The target was a type II toxin-antitoxin system PemK/MazF family toxin from a Planctomycetota bacterium.

Target sequence: MSFMPGDIVLISHAPYTNRLSAKARPCLVISGFQFNENGPDLFLAPISSVIRYGDTKQVVIESSDASFADTGLRVRSAIKCGAIFAYSKSQVCRKLGLVQSQILEQVTNKVIDILTTD

Starting nanobody, numbered sequentially along the chain: EVQLVESGGGVVQPGGSLRLSCAASGSISYNILLAWYRQAPGKQRELVALITLGGYQKSADSVKGRFTISRVNAKDTVYLQMNSLRPEDTALYYCYMVDLRGADTTRYWGQGTLVTVSS

Computed backbone of the complex, before any changes:
Amino acid sequence: MSFMPGDIVLISHAPYTNRLSAKARPCLVISGFQFNENGPDLFLAPISSVIRYGDTKQVVIESSDASFADTGLRVRSAIKCGAIFAYSKSQVCRKLGLVQSQILEQVTNKVIDILTTD
Amino acid sequence: EVQLVESGGGVVQPGGSLRLSCAASGSISYNILLAWYRQAPGKQRELVALITLGGYQKSADSVKGRFTISRVNAKDTVYLQMNSLRPEDTALYYCYMVDLRGADTTRYWGQGTLVTVSS
């Protein structure tokens, strides 16, 4: 299974959730093609329907966007750019969809801001 | 624990070029962000250039078109190619790396290498 930055994947053992959760969860692939192909891992950002007003570390995916259907998400969701983690490619359940380049660019900028702000 | 060692600084005339190197004591392939910062005397430290694990690159406006960051994972080394140097580029240059493999974000700084641009 090949992965590109901007892909949305489902994982069953999200490290950012309670260990008792069994539900598959959507995540955004943020690692680049070369990293994804040359090693066993991906870097993922969690996607959640819990949207916190005023949170500067999230990017909202609006269900009214024309490209929303390409994501495979069911409801308006937020990408949690402050909770990025490494995850094994072999543990990915499946690809769900992808985000348009504008959303991936917004996520990249949020991640840069988080990692470069003291 | 990763250690970062910068090198390649020195004295250069305006219009000259330098290449800075940052050698890491461990693999840089899992660093989600690699960057160069600089601090001129009496000024705050500022971001110069960065490269992300996703392949995105960015340079500060003050150095855009003149400075290029690159990475060579096989050597565990990050470079800053500095062209068309100006006196205002005089600063202590620091390597910065972010690792997210652990439970927490780990940030690494080098000790810095001095670049002096003077005629």

All structures and binding effects described here were computed, and none was measured.

The first mutant, L53G, removed a CDR2 side chain that lay against the target's Ser31, Phe35 and Phe43, at a position whose backbone hydrogen-bonded to that of Gly32. It was predicted to bind far worse than the starting design, which remained the reference. The mutant could not be placed reliably on the target, so its contacts were unknown. Glycine offers no hydrophobic surface and makes a loop more flexible, and either effect may have deprived the nanobody of an anchor.

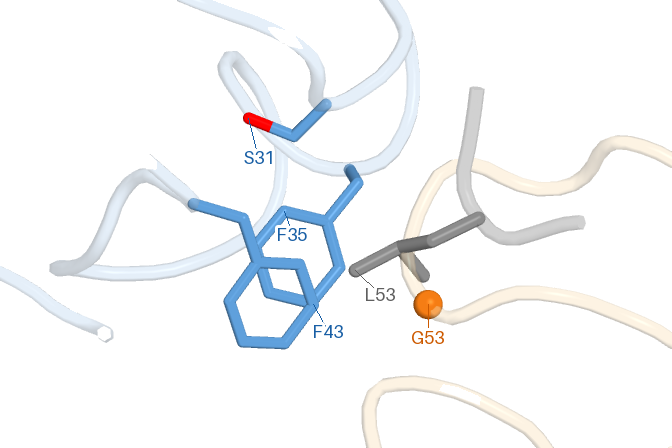
L53G is shown near target Ser31, Phe35 and Phe43, with the old side chain in gray, the new residue in orange and the target's residues in blue. Only one of the repeated predictions is pictured each time, with dashes for its possible hydrogen bonds; the text goes by what most predictions agree on, which may be fewer bonds.

Y30G replaced a CDR1 tyrosine that contacted the target's Phe35, Asp41 and Phe43 and hydrogen-bonded to Asp41. In a word, the prediction was worse, and the mutation was discarded. Gly30 only grazed the phenylalanines and no longer reached Asp41. The cost may have come from having no side chain at all, or from a looser CDR1.

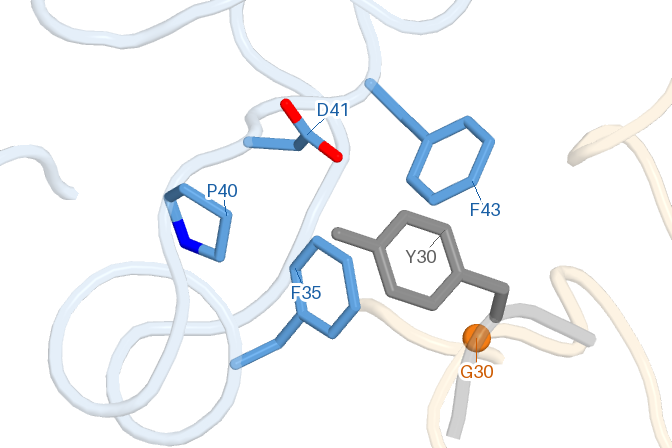
Y30G is shown with target Phe35, Pro40, Asp41 and Phe43.

At the base of CDR3, Y96S replaced a tyrosine that hydrogen-bonded to the backbone of target Leu115. By the model's reckoning, this mutant was a far weaker binder than the reference, and it was dropped. Ser96 made no lasting contact with the target. Elsewhere in the nanobody, Leu33 lost Ile112 and Thr116, and Leu53 lost Ser31. Such scattered losses suggested that a large side chain here helped to support the surrounding binding surface.

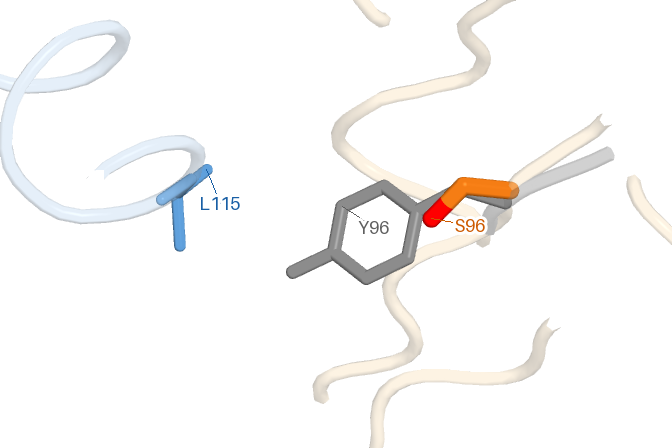
Y96S is shown with target Leu115.

L50T put a smaller, more polar residue in place of a CDR2 leucine that rested on target Ile112. The predicted association was about as strong as in the reference, which was retained. Thr50 still reached Ile112. The nanobody's Leu47 gained contact with Thr116, while its Leu33 lost Ile112 and Thr116 and its Arg107 lost a hydrogen bond to the Ile114 backbone. The full length of leucine was apparently unnecessary.

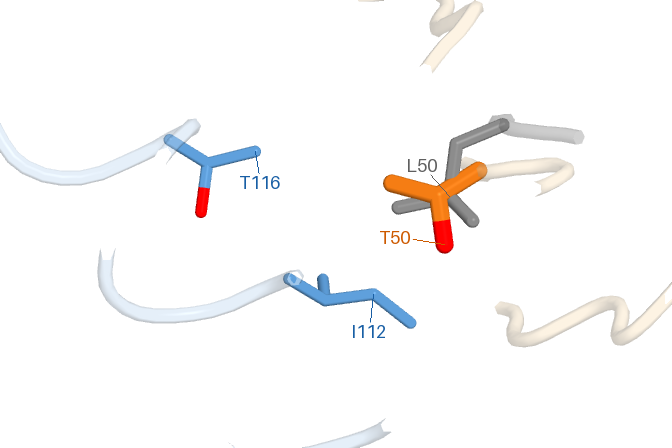
L50T is shown with target Ile112 and Thr116.

T52V exchanged a hydroxyl for a methyl group on a CDR2 threonine that also touched target Ile112. With this mutation the nanobody's predicted hold tightened, and the mutant became the reference. Val52 kept the contact with Ile112, and an entirely nonpolar side chain of the same shape probably suited this hydrophobic helix face better. The surrounding contacts also shifted. The nanobody's Leu53 gained Ile30 and Thr108 and its Leu100 gained Phe85, whereas its Tyr30 lost Phe43 and its Leu33 lost Ile112 and Thr116.

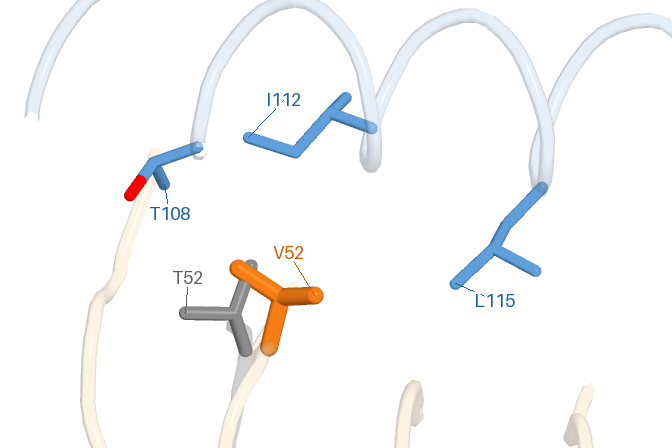
T52V is shown with target Thr108, Ile112 and Leu115.

On the T52V background, K58R altered a CDR2 lysine that had no persistent contact with the target. The mutant was predicted to bind about equally well and was not kept. Arg58 hydrogen-bonded to target Asn109 and leaned against Ile112. These additions may have been offset by the cost of fixing a long, well-hydrated side chain in place.

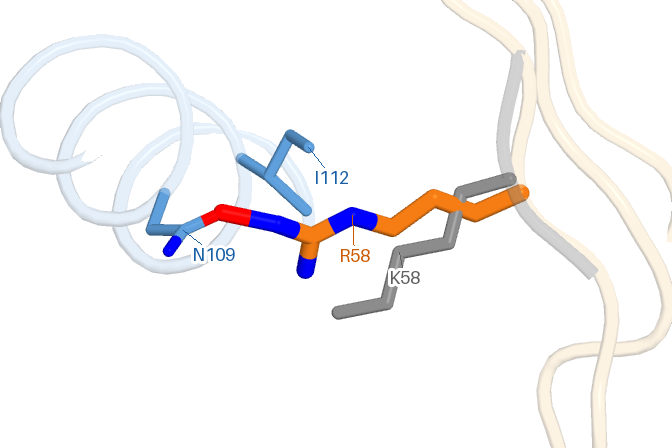
K58R is shown with target Asn109 and Ile112.

Y96R introduced a positive charge in place of the tyrosine that bonded to the target's Leu115 backbone. The computed effect was best summed up as neutral, and the reference stood. Arg96 formed a salt bridge with target Asp118, and the nanobody's Leu53 gained Val111. In exchange, its Leu50 lost Ile112 and its Arg107 lost both its packing and its hydrogen bond with Leu115. The gains and losses may have cancelled, or arginine may simply have supplied the bulk that serine lacked.

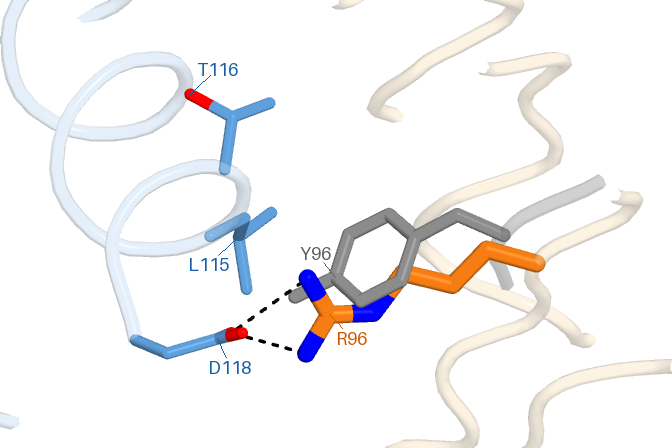
Y96R is shown with target Leu115, Thr116 and Asp118.

R107V shortened a CDR3 arginine that lay against target Leu115 and hydrogen-bonded to the backbones of Ile114 and Leu115. The model rated the mutant about as good a binder as the reference, and it was not adopted. Val107 made no consistent target contact, and a hydrogen bond from the nanobody's framework Tyr37 to the Thr116 backbone also disappeared. The contacts did not explain why these losses cost so little.

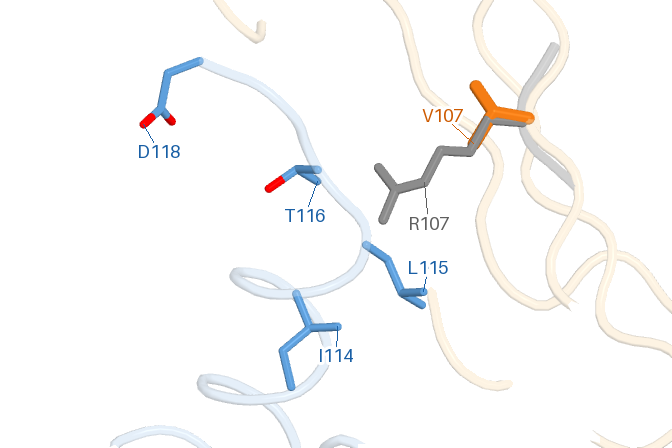
R107V is shown with target Ile114, Leu115, Thr116 and Asp118.

Y96L substituted a hydrophobic side chain that could not reproduce the tyrosine's hydrogen bond to target Leu115. Predicted binding was about as strong as in the reference, so Tyr96 stayed. Leu96 had no stable target contact. The nanobody's Leu53 gained Val111, its Leu50 lost Ile112, and its Arg107 lost its packing against Leu115 and its bond to Ile114. Since leucine and arginine were tolerated and serine was not, size seemed to matter more than the hydrogen bond, although serine had been tested before T52V was introduced.

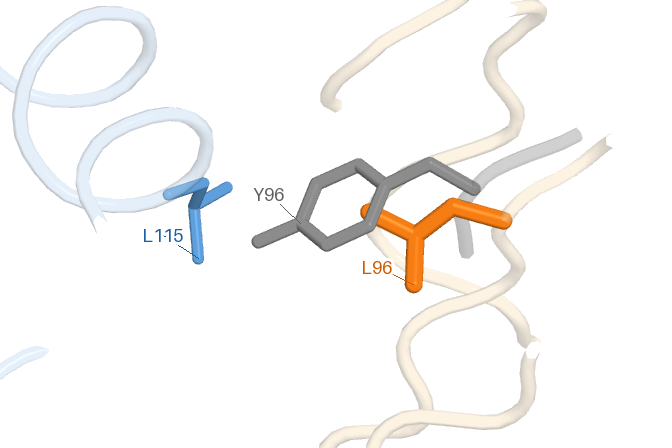
Y96L is shown with target Leu115.

R107Y placed an aromatic ring where arginine had engaged the target's Ile114 and Leu115. The computed hold on the target was essentially unchanged, and the mutation was set aside. Tyr107 only brushed Leu115, while the nanobody's Leu53 gained Val111. As with valine, the result implied that the arginine's hydrogen bonds contributed little net benefit.

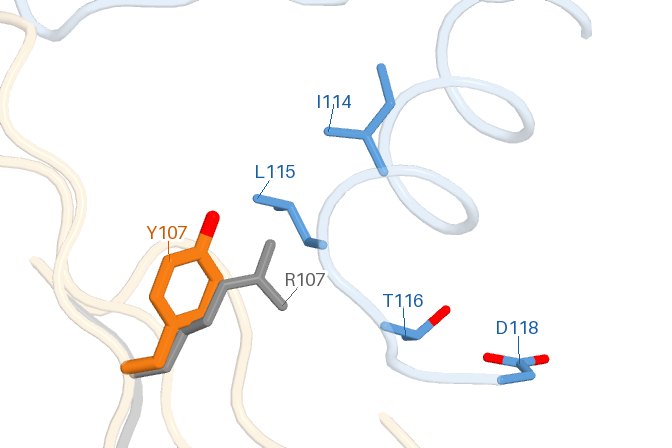
R107Y is shown with target Ile114, Leu115, Thr116 and Asp118.

V52F enlarged the CDR2 side chain resting on target Ile112. This mutant was predicted to bind worse, and Val52 was retained. Phe52 spread over Thr108, Val111 and Ile112, while the nanobody's Leu33 regained Thr116 and its Leu53 touched Phe43. However, Leu53 lost Thr108, and in CDR3 Leu100 lost Phe85 and Gly102 lost its backbone hydrogen bond with target Ala86. The ring may have wedged the partners out of their preferred fit, which suggested that the position favored a residue both nonpolar and compact.

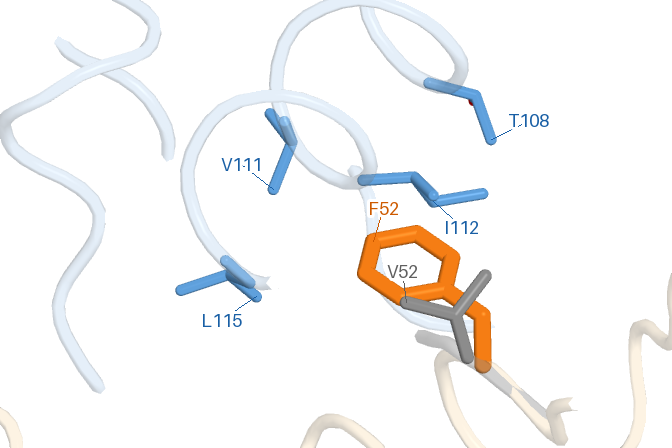
V52F is shown with target Thr108, Val111, Ile112 and Leu115.

R107H put a shorter polar ring in place of the arginine that bonded to target Ile114 and Leu115. The predicted verdict was neutral, leaving the reference as it was. His107 kept no regular contact with the target. The nanobody's Tyr37 and Tyr96 lost their hydrogen bonds to the Thr116 and Leu115 backbones, and its Leu53 gained Val111. Polar bonds to this end of the target's helix again appeared dispensable, perhaps because water could replace them.

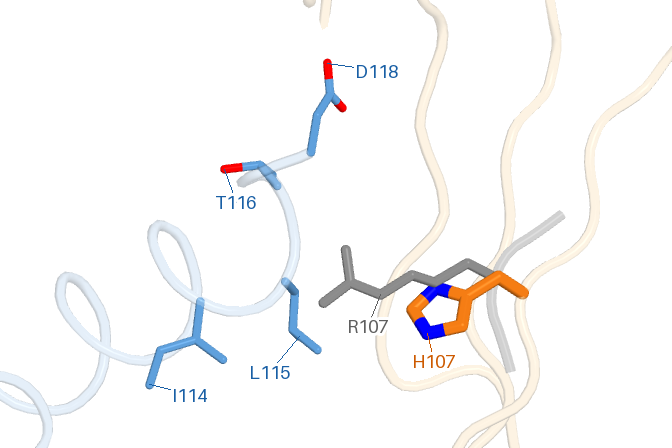
R107H is shown with target Ile114, Leu115, Thr116 and Asp118.

G55D added an acidic side chain at a CDR2 glycine that had no sustained target contact. By the model's estimate the mutant was a stronger binder, and it became the reference, now carrying both T52V and G55D. Asp55 sat against the target's Gly32 and Gln34 and hydrogen-bonded to the backbones of Phe33 and Gln34, with no contacts lost elsewhere. Phe33 and Gln34 begin a helix, where backbone NH groups lack partners within the helix and the local charge is partly positive. The carboxylate probably capped this helix end, a role for which aspartate is well suited.

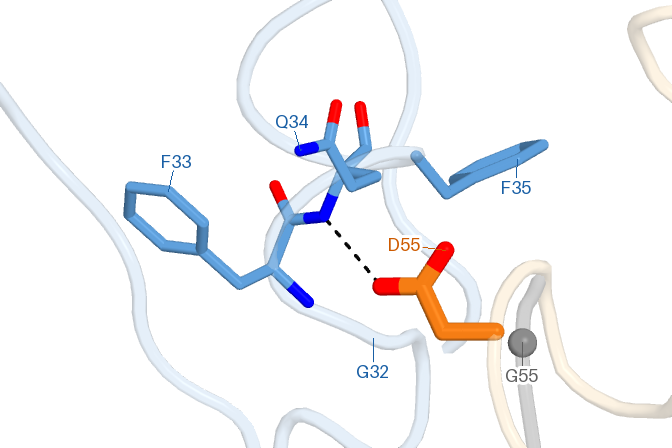
G55D is shown with target Gly32, Phe33, Gln34 and Phe35.

S29T added a methyl group to a CDR1 serine that only skimmed target Phe35. The modelled interaction was about as strong as in the new reference, and the mutation was not carried forward. Thr29 remained just as marginal, presumably too far from the ring for the methyl group to matter.

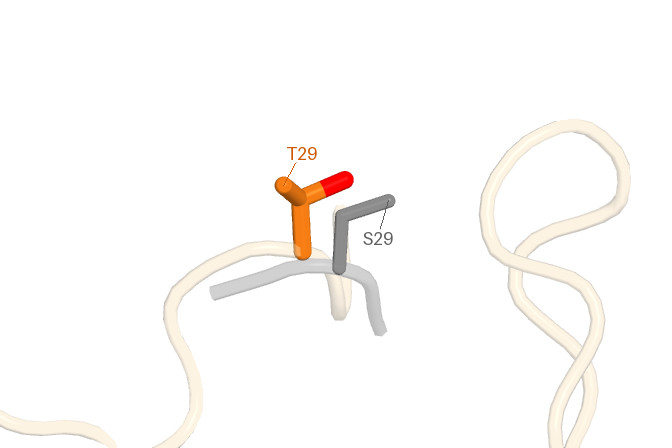
S29T is shown, with no target residue close enough to be drawn.

N31T changed a CDR1 asparagine that made only slight contact with target Phe43. The predicted grip stayed about the same, and Asn31 was kept. Thr31 likewise only grazed Phe43, so exchanging one small polar residue for another probably left the interface undisturbed.

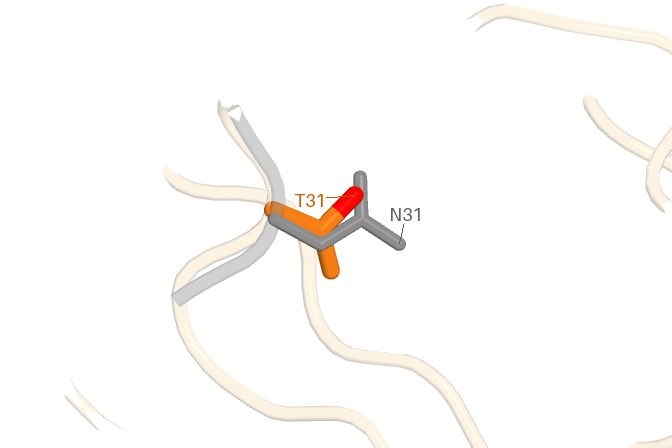
N31T is shown, with no target residue close enough to be drawn.

Y56D replaced a CDR2 tyrosine lying across target Thr108 and Ile112 with a short acidic residue. The mutant was expected to bind about equally well and did not displace the reference. Asp56 retained only a faint contact with Thr108, but the nanobody's Lys58 came to rest on Ile112. The aliphatic part of the lysine may have compensated for the missing ring.

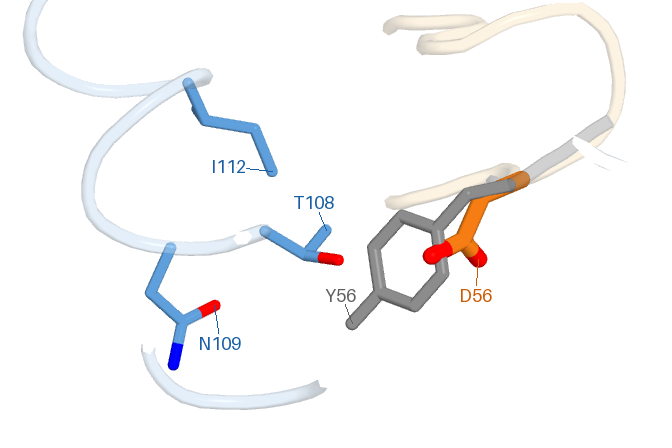
Y56D is shown with target Thr108, Asn109 and Ile112.

Y30N shortened the CDR1 tyrosine, which in the current reference rested on target Pro40. The computed outcome was, in a word, neutral, and Tyr30 remained. Asn30 only lightly touched Phe35 and Phe43. The ring was evidently not required, and asparagine may have preserved a loop shape that glycine could not. Alternatively, the position may have mattered less by this stage, since the tyrosine no longer made its original contacts.

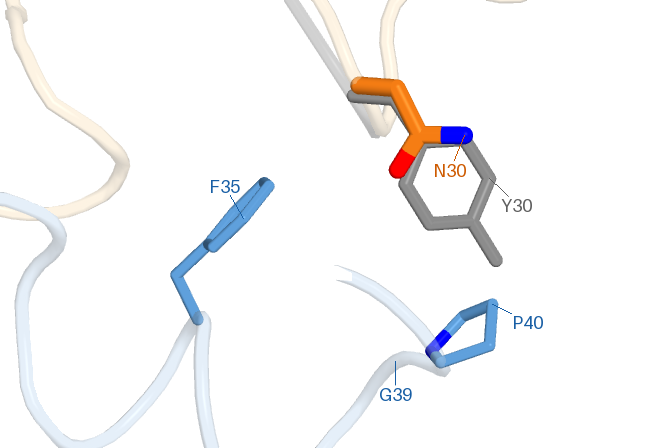
Y30N is shown with target Phe35, Gly39 and Pro40.

The best design overall carried T52V and G55D. It was predicted to bind far better than the starting nanobody, and its interface was modelled with confidence.

Final sequence: EVQLVESGGGVVQPGGSLRLSCAASGSISYNILLAWYRQAPGKQRELVALIVLGDYQKSADSVKGRFTISRVNAKDTVYLQMNSLRPEDTALYYCYMVDLRGADTTRYWGQGTLVTVSS

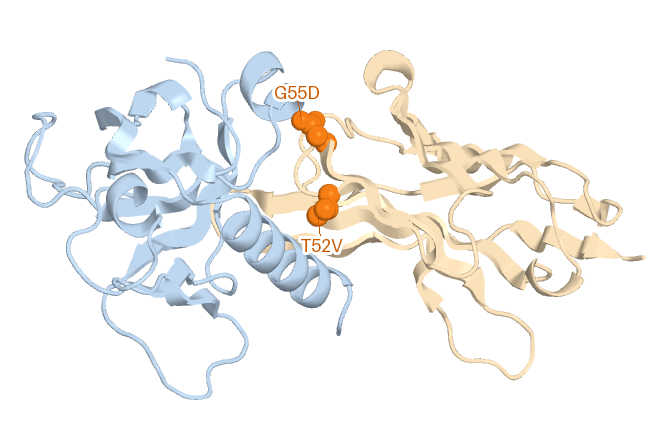
The whole final complex is shown with the target in pale blue, the nanobody in pale orange and the side chains that differ from the start as orange spheres.

Taken together, the predictions favored a binder that covered the target's hydrophobic surface around Phe43, Ile112 and Leu115 and supplied an acidic partner for the backbone of Phe33 and Gln34. CDR2 carried the clearest preferences: a compact nonpolar residue at position 52 against Ile112, the leucine at 53 beside the target's Ile30, Gly32 and Thr108, and aspartate at 55. Position 96 appeared to need a sizeable side chain, whether tyrosine, leucine or arginine. The nanobody's Ile32, Leu33 and Leu100 provided further hydrophobic contact, and its Gly102 paired with the target's Ala86 backbone, but these positions were never varied.

The predictions argued against glycine at nanobody positions 30 and 53, serine at 96 and a bulky ring at 52. Positions 29, 31, 50, 56, 58 and 107 tolerated the substitutions tried without benefiting from them. Additional contacts were not enough in themselves, and the predicted gains came from small side chains whose shape and polarity matched the part of the target they faced.